# Fitting an antibody to a polyhydroxyalkanoic acid system protein

A surface that mixes oily and charged side chains poses two problems at once: a binder must exclude water from the first kind while leaving the second hydrated or paired. The site studied here, on a bacterial polyhydroxyalkanoic acid system protein, was such a surface, with phenylalanine, methionine and leucine lying near lysine and aspartate. All structures and outcomes below were computed, and only experiments could confirm the estimated effects on binding.

Target sequence: MPSVNVVVDHSLNRDDAKERIKKLFDKLKEDFQDKISDVNEIWNENHSDFSFKIMGLLMKGRLSVSSSDVRLDGQIPFTALPFKKLIENTIRKEAINLLSE

Starting antibody Fv: VH: EVQLLESGGGLVQPGGSLRLSCAASGFTFSDFTMNWVRQAPGKGLEWVSSISQSGDKIYYADSVKGRFTISRDNSKNTLYLQMNSLRAEDTAVYYCAGDNNKYIISVWGQGTTVTVSS VL: DIQMTQSPSSLSASVGDRVTITCRSSQRVLEFLNWYQQKPGKAPKLLIFVADALASGVPSRFRGSGSETDFTLTISGLQPEDSATYYCQQIMKYPWTFGGGTKVEIK

In silico complex, binder last:
């Protein structure tokens, strides 16, 4: 399965970064409006297992928070490969905004 | 082969009505989001209306709201546009178009011409 | 409504040239922008969707780029069959609006 990978550096402590990045999917829903649906996320300490549909295409993966960065590693079906850059760029932009505020 | 074929265009006086049809073949019509897009003579493209696969979500351009009605009959593989209270500015080639992804318009018909003139 | 401004409205170029067409939106559309080609007397043909994804069967000399409000369609190595009018379309929110078109002619 094709992958989606986003890494964003931060200068916060881990707990502060975690609290900010917990808003990621709310921000994606706000920006994408009806283009994102079926959001599920389960937090376990410093990572979240997530799934959602973007433009009707299922994506799932893990969001991990460390002391120096936030990492999102996901998988998309082959039919979503043309959308890989769109997905990565939008996630990266929102993560940067959340972590630099 | 994948085809969309529009019909029902013609000459009509202002204030009149026309009903356009679009026959689909060569694909599963009920999987497609469908659109009407028009093009006035010598002008660019204008989106008119969209309808979801099941028909439960419908959108119109402001210029046609209250006058045009999009509908579909998935059992007949047919898309419709009922046009009422026609105006000269509705004169255009009307294209039926769609895709199974609502954000893409990849399949287009040949168009049918509507002329509104007295 | 989101207005889409294309430039230039027309251009003339030689076979083999690099041609650049721009499209600017009045509001953010992220990457939700499509490009179409239309030859005289024919229906539009999808070239590019979501800013930079090539539609099936479209030659690699066509490239889309841009994000947010500023988008570019580039034809590298213009061919005689590329003589057409090109339209951008935003798909961020209804009503889905098109640019005014760019007519490309071969010298």

Residues are numbered sequentially along each chain rather than by an antibody convention. The starting design met the target's helical residues Phe32, Pro82, Phe83, Leu86 and Lys93 and its loop residues Lys35 and Met55, mostly through the light chain. Each trial modified the running best and was compared with it.

## 1. Light-chain F49P

The light-chain mutation F49P was predicted to be harmful and was dropped. Phe49, a framework residue, had rested against target Pro82 and Phe83, whereas the variant could not be placed reliably. Proline offers much less surface and restricts the backbone, and either property might have been responsible.

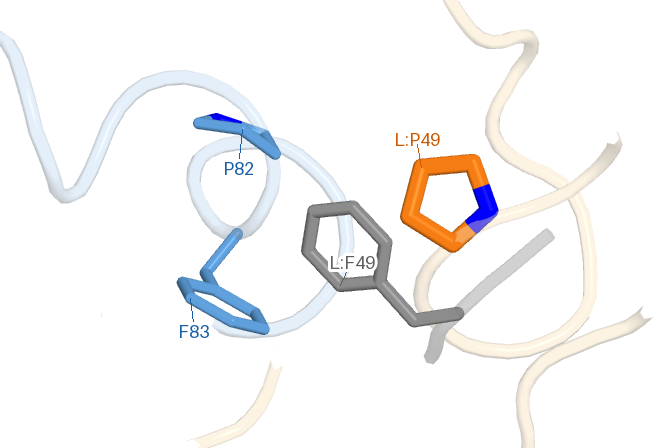
Light-chain F49P is shown near target Pro82 and Phe83, with the old side chain gray, the new one orange and target residues blue. Each close-up shows one of several predicted models, with close polar atoms joined by dashes; the discussion ignores those that don't recur across predictions.

## 2. Heavy-chain K102L and Y103P

Together, K102L and Y103P in heavy-chain CDR-H3 ranked lower, so neither was kept. Lys102 had no consistent partner, but Tyr103 had lain against target Lys35 and Met55. The variant's binding geometry was uncertain. Losing the ring or stiffening the loop could explain this, although the mutations' effects could not be separated.

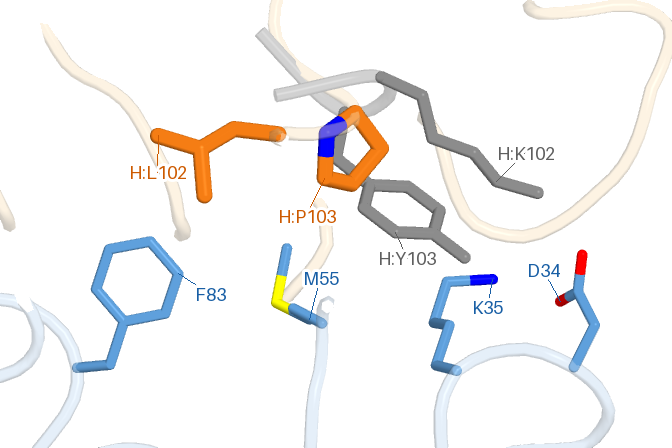
Heavy-chain K102L and Y103P are overlaid on the earlier design's pose, near target Asp34, Lys35, Met55 and Phe83.

## 3. Heavy-chain N101H and light-chain F49Y

Combining heavy-chain N101H with light-chain F49Y was predicted to be harmful, and the starting design remained the running best. Asn101 in CDR-H3 had only grazed target Met55 and Phe83, while Phe49 had covered target Pro82 and Phe83. No dependable complex emerged. Both mutations added bulk near target Phe83, so crowding by either was possible.

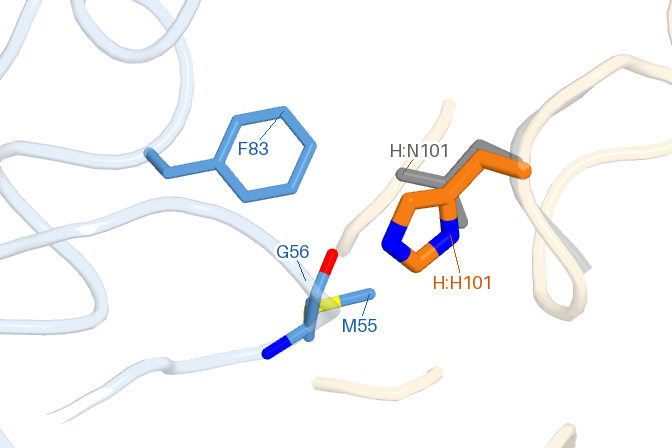
Heavy-chain N101H is overlaid on the earlier design's pose, near target Met55, Gly56 and Phe83.

## 4. Heavy-chain N101G

With heavy-chain N101G, the design ranked higher and became the running best. Gly101 only brushed target Met55 and Gly56, and the gains appeared elsewhere. Heavy-chain Lys102 reached target Phe83, heavy-chain Tyr103 met target Asp34, and light-chain Glu31 met target Lys85, although light-chain Glu68 lost its salt bridge to target Lys93.

Glycine lacks a side chain and permits unusual backbone angles, so it probably let CDR-H3 settle more closely. A residue can matter through how it positions its neighbors.

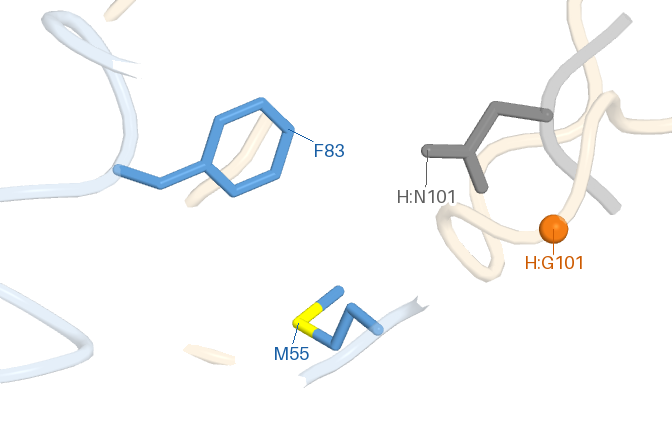
Heavy-chain N101G is shown near target Met55 and Phe83.

## 5. Heavy-chain K102F

Heavy-chain K102F ranked far lower and was discarded. In the running best, Lys102 lay against target Leu57 and Phe83, but with phenylalanine no reliable arrangement was found. Lysine can lay its flexible hydrocarbon stem along an oily surface while keeping its charge in water. A rigid ring, or the branched leucine tried earlier, may have been unable to follow that path.

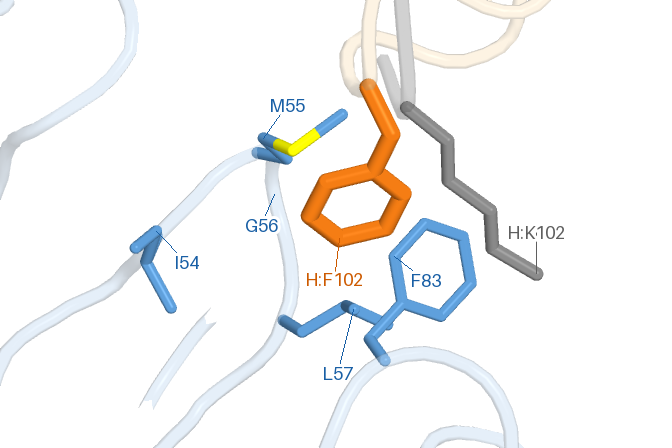
Heavy-chain K102F is overlaid on the earlier design's pose, near target Met55, Leu57 and Phe83.

## 6. Light-chain L30S

The CDR-L1 mutation L30S was predicted to be harmful and was not retained. Light-chain Leu30 had touched target Phe32 and Lys93, whereas serine made only glancing contact with target Leu86, Thr90 and Lys93. Light-chain Glu68 regained its salt bridge to target Lys93, while light-chain Glu31 left target Lys85. The restored ion pair apparently did not repay the lost nonpolar contact.

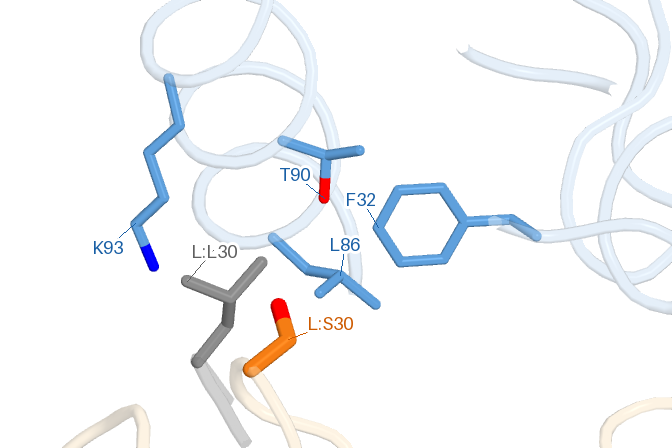
Light-chain L30S is shown near target Phe32, Leu86, Thr90 and Lys93.

## 7. Light-chain V50A

Light-chain V50A, in CDR-L2, ranked lower, so valine stayed. Val50 had spanned target Phe83 and Leu86, while alanine reached only Phe83. Removing valine's methyl branches probably left this hydrophobic stretch of helix less well covered.

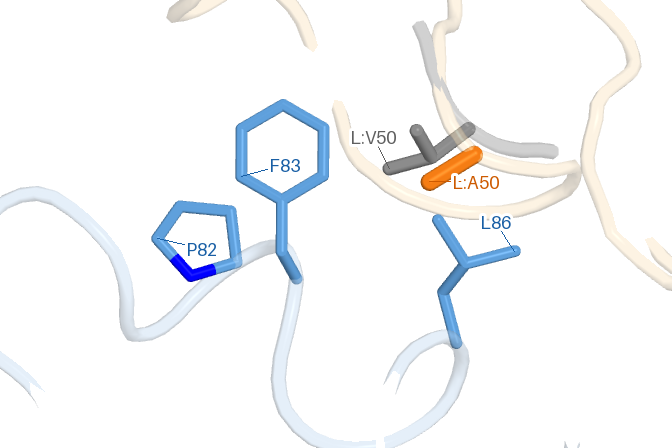
Light-chain V50A is shown near target Pro82, Phe83 and Leu86.

## 8. Heavy-chain T33S

Heavy-chain T33S was predicted to be harmless, ranking about level with the running best, and was not carried forward. Neither threonine nor serine at this CDR-H1 position engaged the target consistently, which fitted the negligible effect of removing a methyl group.

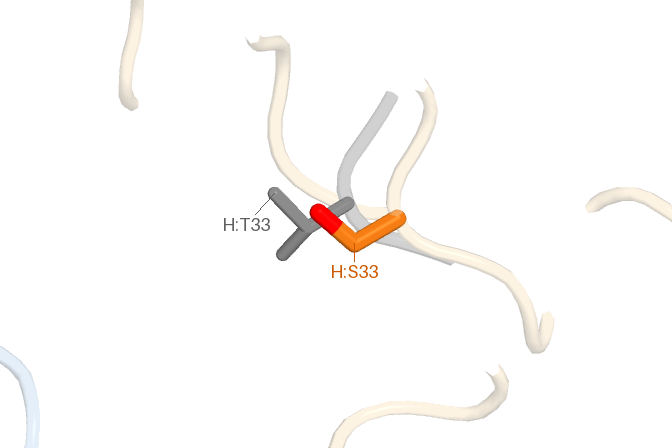
Heavy-chain T33S is shown with no target residue close enough to be drawn.

## 9. Light-chain F49V

Light-chain F49V was predicted to be very harmful and was rejected. Where Phe49 had met target Pro82 and Phe83, valine yielded no trustworthy placement. Since valine is also nonpolar, hydrophobicity alone seemed insufficient. Taken with the proline variant, this suggested a need for the reach and flat face of the ring.

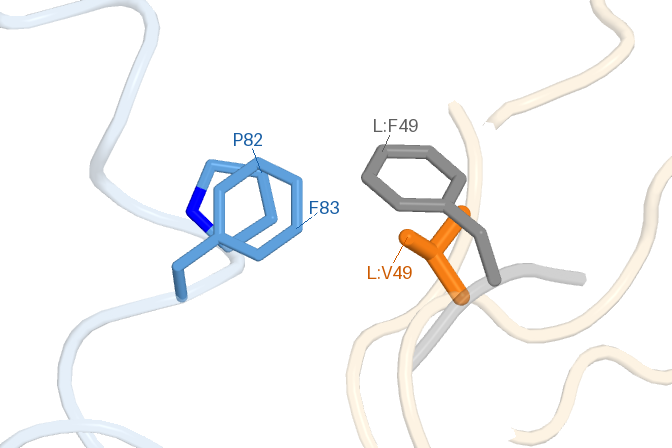
Light-chain F49V is shown near target Pro82 and Phe83.

## 10. Light-chain F32S and V50T

The light-chain pair F32S and V50T ranked far lower and was set aside. In CDR-L1, Phe32 had nestled among the target's Phe32, Lys35, Met55 and Leu86, with Val50 covering target Phe83 and Leu86. The variant's position on the target was unresolved. Both mutations put hydroxyl groups where nonpolar surface had been, a plausible cost that could not be assigned to either alone.

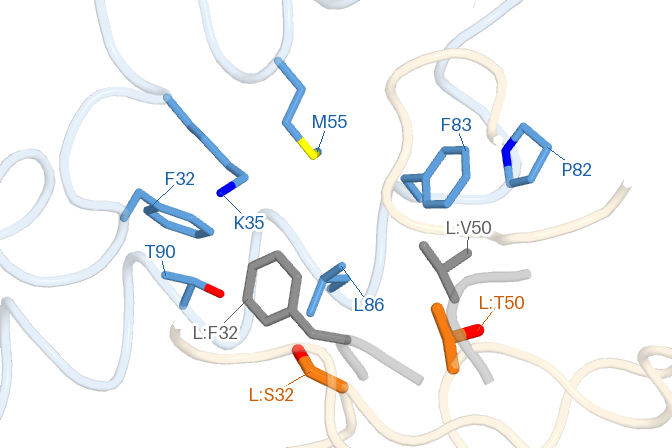
Light-chain F32S and V50T are shown near target Phe32, Lys35, Met55, Phe83 and Leu86.

## 11. Heavy-chain Y103D and light-chain F32L

A large drop in rank followed heavy-chain Y103D with light-chain F32L, and both were abandoned. Tyr103 had hydrogen-bonded to target Asp34, including its backbone, and shared target Lys35 and Met55 with light-chain Phe32. The new complex could not be modeled with confidence. Aspartate might have repelled target Asp34, and leucine might have underfilled the ring's space, but neither explanation was tested separately.

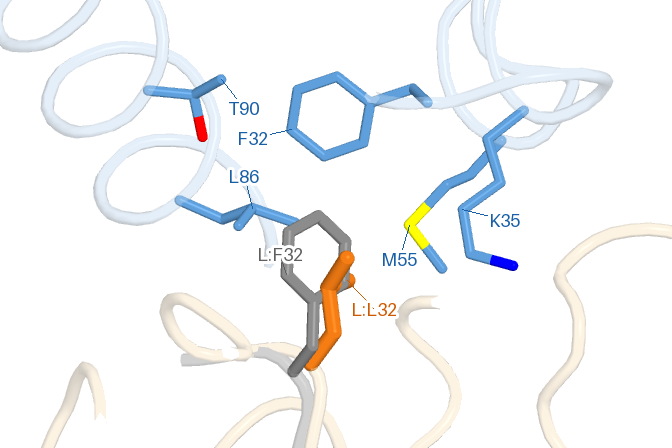
Light-chain F32L is shown near target Phe32, Lys35, Met55, Leu86 and Thr90.

## 12. Heavy-chain Y103H and light-chain M92Y

Heavy-chain Y103H with light-chain M92Y was predicted to be helpful, and both mutations joined the running best. His103 kept the hydrogen bond to the backbone of target Asp34 and still touched Asp34 and Lys35, but lost tyrosine's other bond to Asp34 and its contact with Met55.

In CDR-L3, Tyr92 preserved methionine's contact with target Phe32 and its backbone hydrogen bond to target Lys35, adding a hydrogen bond to target Lys93. That addition offered a plausible explanation, although the gain belonged to the pair.

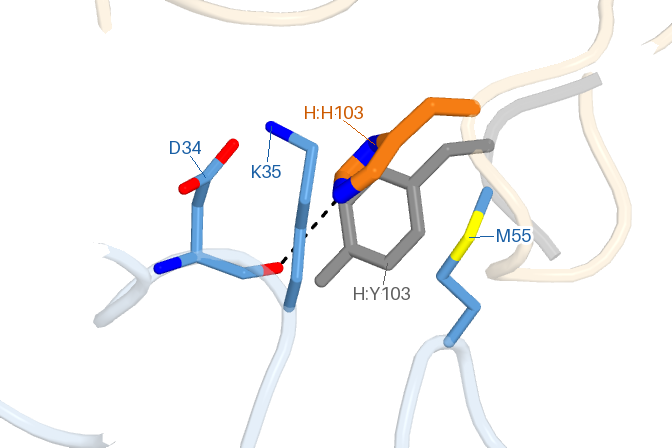
Heavy-chain Y103H is shown near target Asp34, Lys35 and Met55.

## 13. Light-chain Y92R

After light-chain Y92R the design ranked lower, so tyrosine was retained. Arginine kept the backbone bond to target Lys35 but exchanged the contacts with target Phe32 and Lys93 for hydrogen bonds to the backbone of target Glu30 and Asp31.

Light-chain Arg28 and Asp52 gained salt bridges to target Asp31 and Lys85, respectively, and light-chain Leu30 moved from target Lys93 to Asp31. Meanwhile, light-chain Glu31 lost target Asn89, and light-chain Val50 lost target Leu86. As in trial 6, added ion pairing seemed a poor exchange for close nonpolar fit.

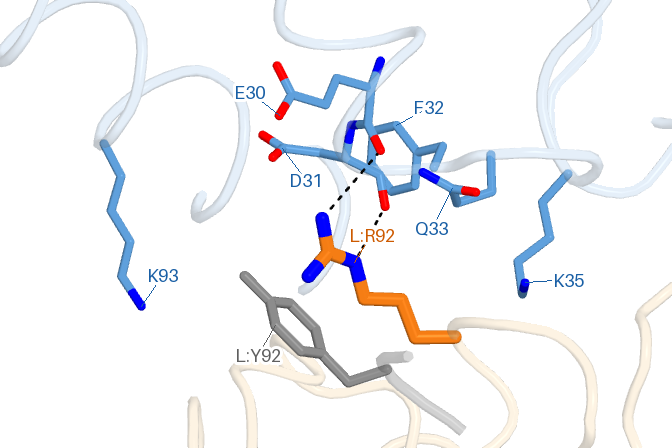
Light-chain Y92R is shown near target Glu30, Asp31, Phe32, Lys35 and Lys93.

## 14. Light-chain F32I and V50P

Light-chain F32I and V50P together were predicted to be strongly harmful, leaving the running best unchanged. Phe32 had contacted target Lys35, Met55 and Leu86, and Val50 target Phe83 and Leu86, but the variant had no well-defined binding mode. Both replacements were nonpolar, which pointed to shape or backbone constraint at one or both positions.

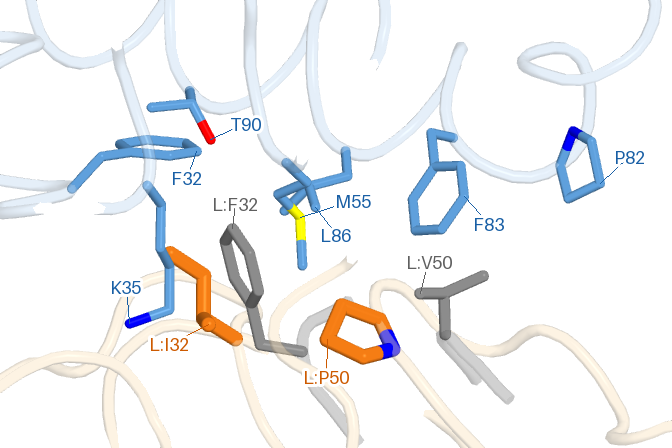
Light-chain F32I and V50P are shown near target Lys35, Met55, Phe83 and Leu86.

## 15. Light-chain F32Y

Light-chain F32Y ranked higher and was adopted. Tyrosine kept the ring's contacts with target Lys35, Met55 and Leu86, regained contact with target Phe32, and formed a hydrogen bond to target Thr90. Elsewhere, light-chain Asp52 paired with target Lys85, and light-chain Leu30 lost target Lys93. Unlike serine, leucine or isoleucine, tyrosine preserved the aromatic ring, and it probably helped by also bringing a hydroxyl within reach of a partner.

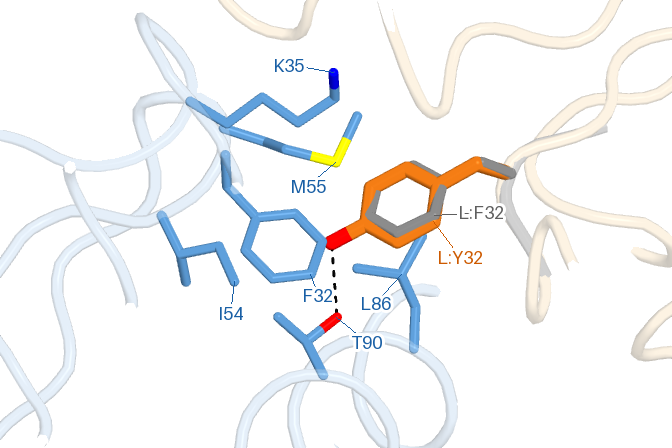
Light-chain F32Y is shown near target Phe32, Lys35, Met55, Leu86 and Thr90.

## What the predictions favor at this site

The best design overall carried heavy-chain N101G and Y103H and light-chain F32Y and M92Y. It ranked far higher than the starting antibody, and its interface was predicted with confidence.

Final sequences: VH: EVQLLESGGGLVQPGGSLRLSCAASGFTFSDFTMNWVRQAPGKGLEWVSSISQSGDKIYYADSVKGRFTISRDNSKNTLYLQMNSLRAEDTAVYYCAGDNGKHIISVWGQGTTVTVSS VL: DIQMTQSPSSLSASVGDRVTITCRSSQRVLEYLNWYQQKPGKAPKLLIFVADALASGVPSRFRGSGSETDFTLTISGLQPEDSATYYCQQIYKYPWTFGGGTKVEIK

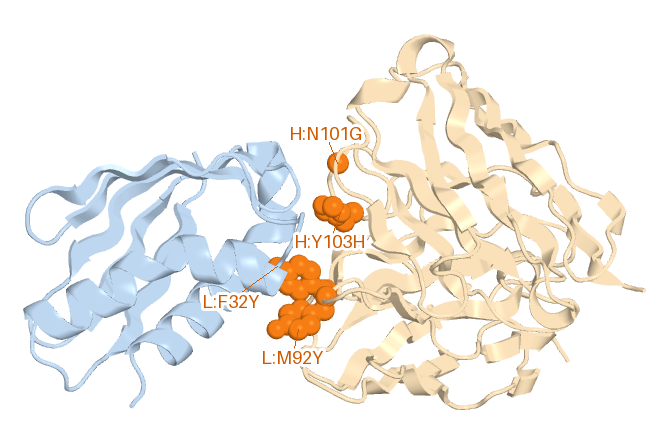
The whole final complex is shown with the target pale blue, the binder pale orange and side chains that differ from the start as orange spheres.

The predictions favored covering the target's nonpolar surface with closely fitting side chains. On the light chain, that meant phenylalanine at 49 against target Pro82 and Phe83, valine at 50 across target Phe83 and Leu86, and leucine rather than serine at 30. Tyrosines suited light-chain positions 32 and 92, where they combined ring contact with hydrogen bonds to target Thr90 and Lys93. The backbone of light-chain residues 91 and 92 held target Lys35.

On the heavy chain, the models favored glycine at 101, a flexible lysine at 102 along target Leu57 and Phe83, and a ring able to hydrogen-bond at 103 beside target Asp34. Ile104, never varied, covered target Met55 and Phe83.

The predictions argued against shrinking light-chain residues 49 or 50, placing phenylalanine at heavy-chain 102, or trading nonpolar contact for salt bridges. They also cautioned against prolines in the contacting loops and against removing the ring at light-chain 32, although those changes were tested only in combination.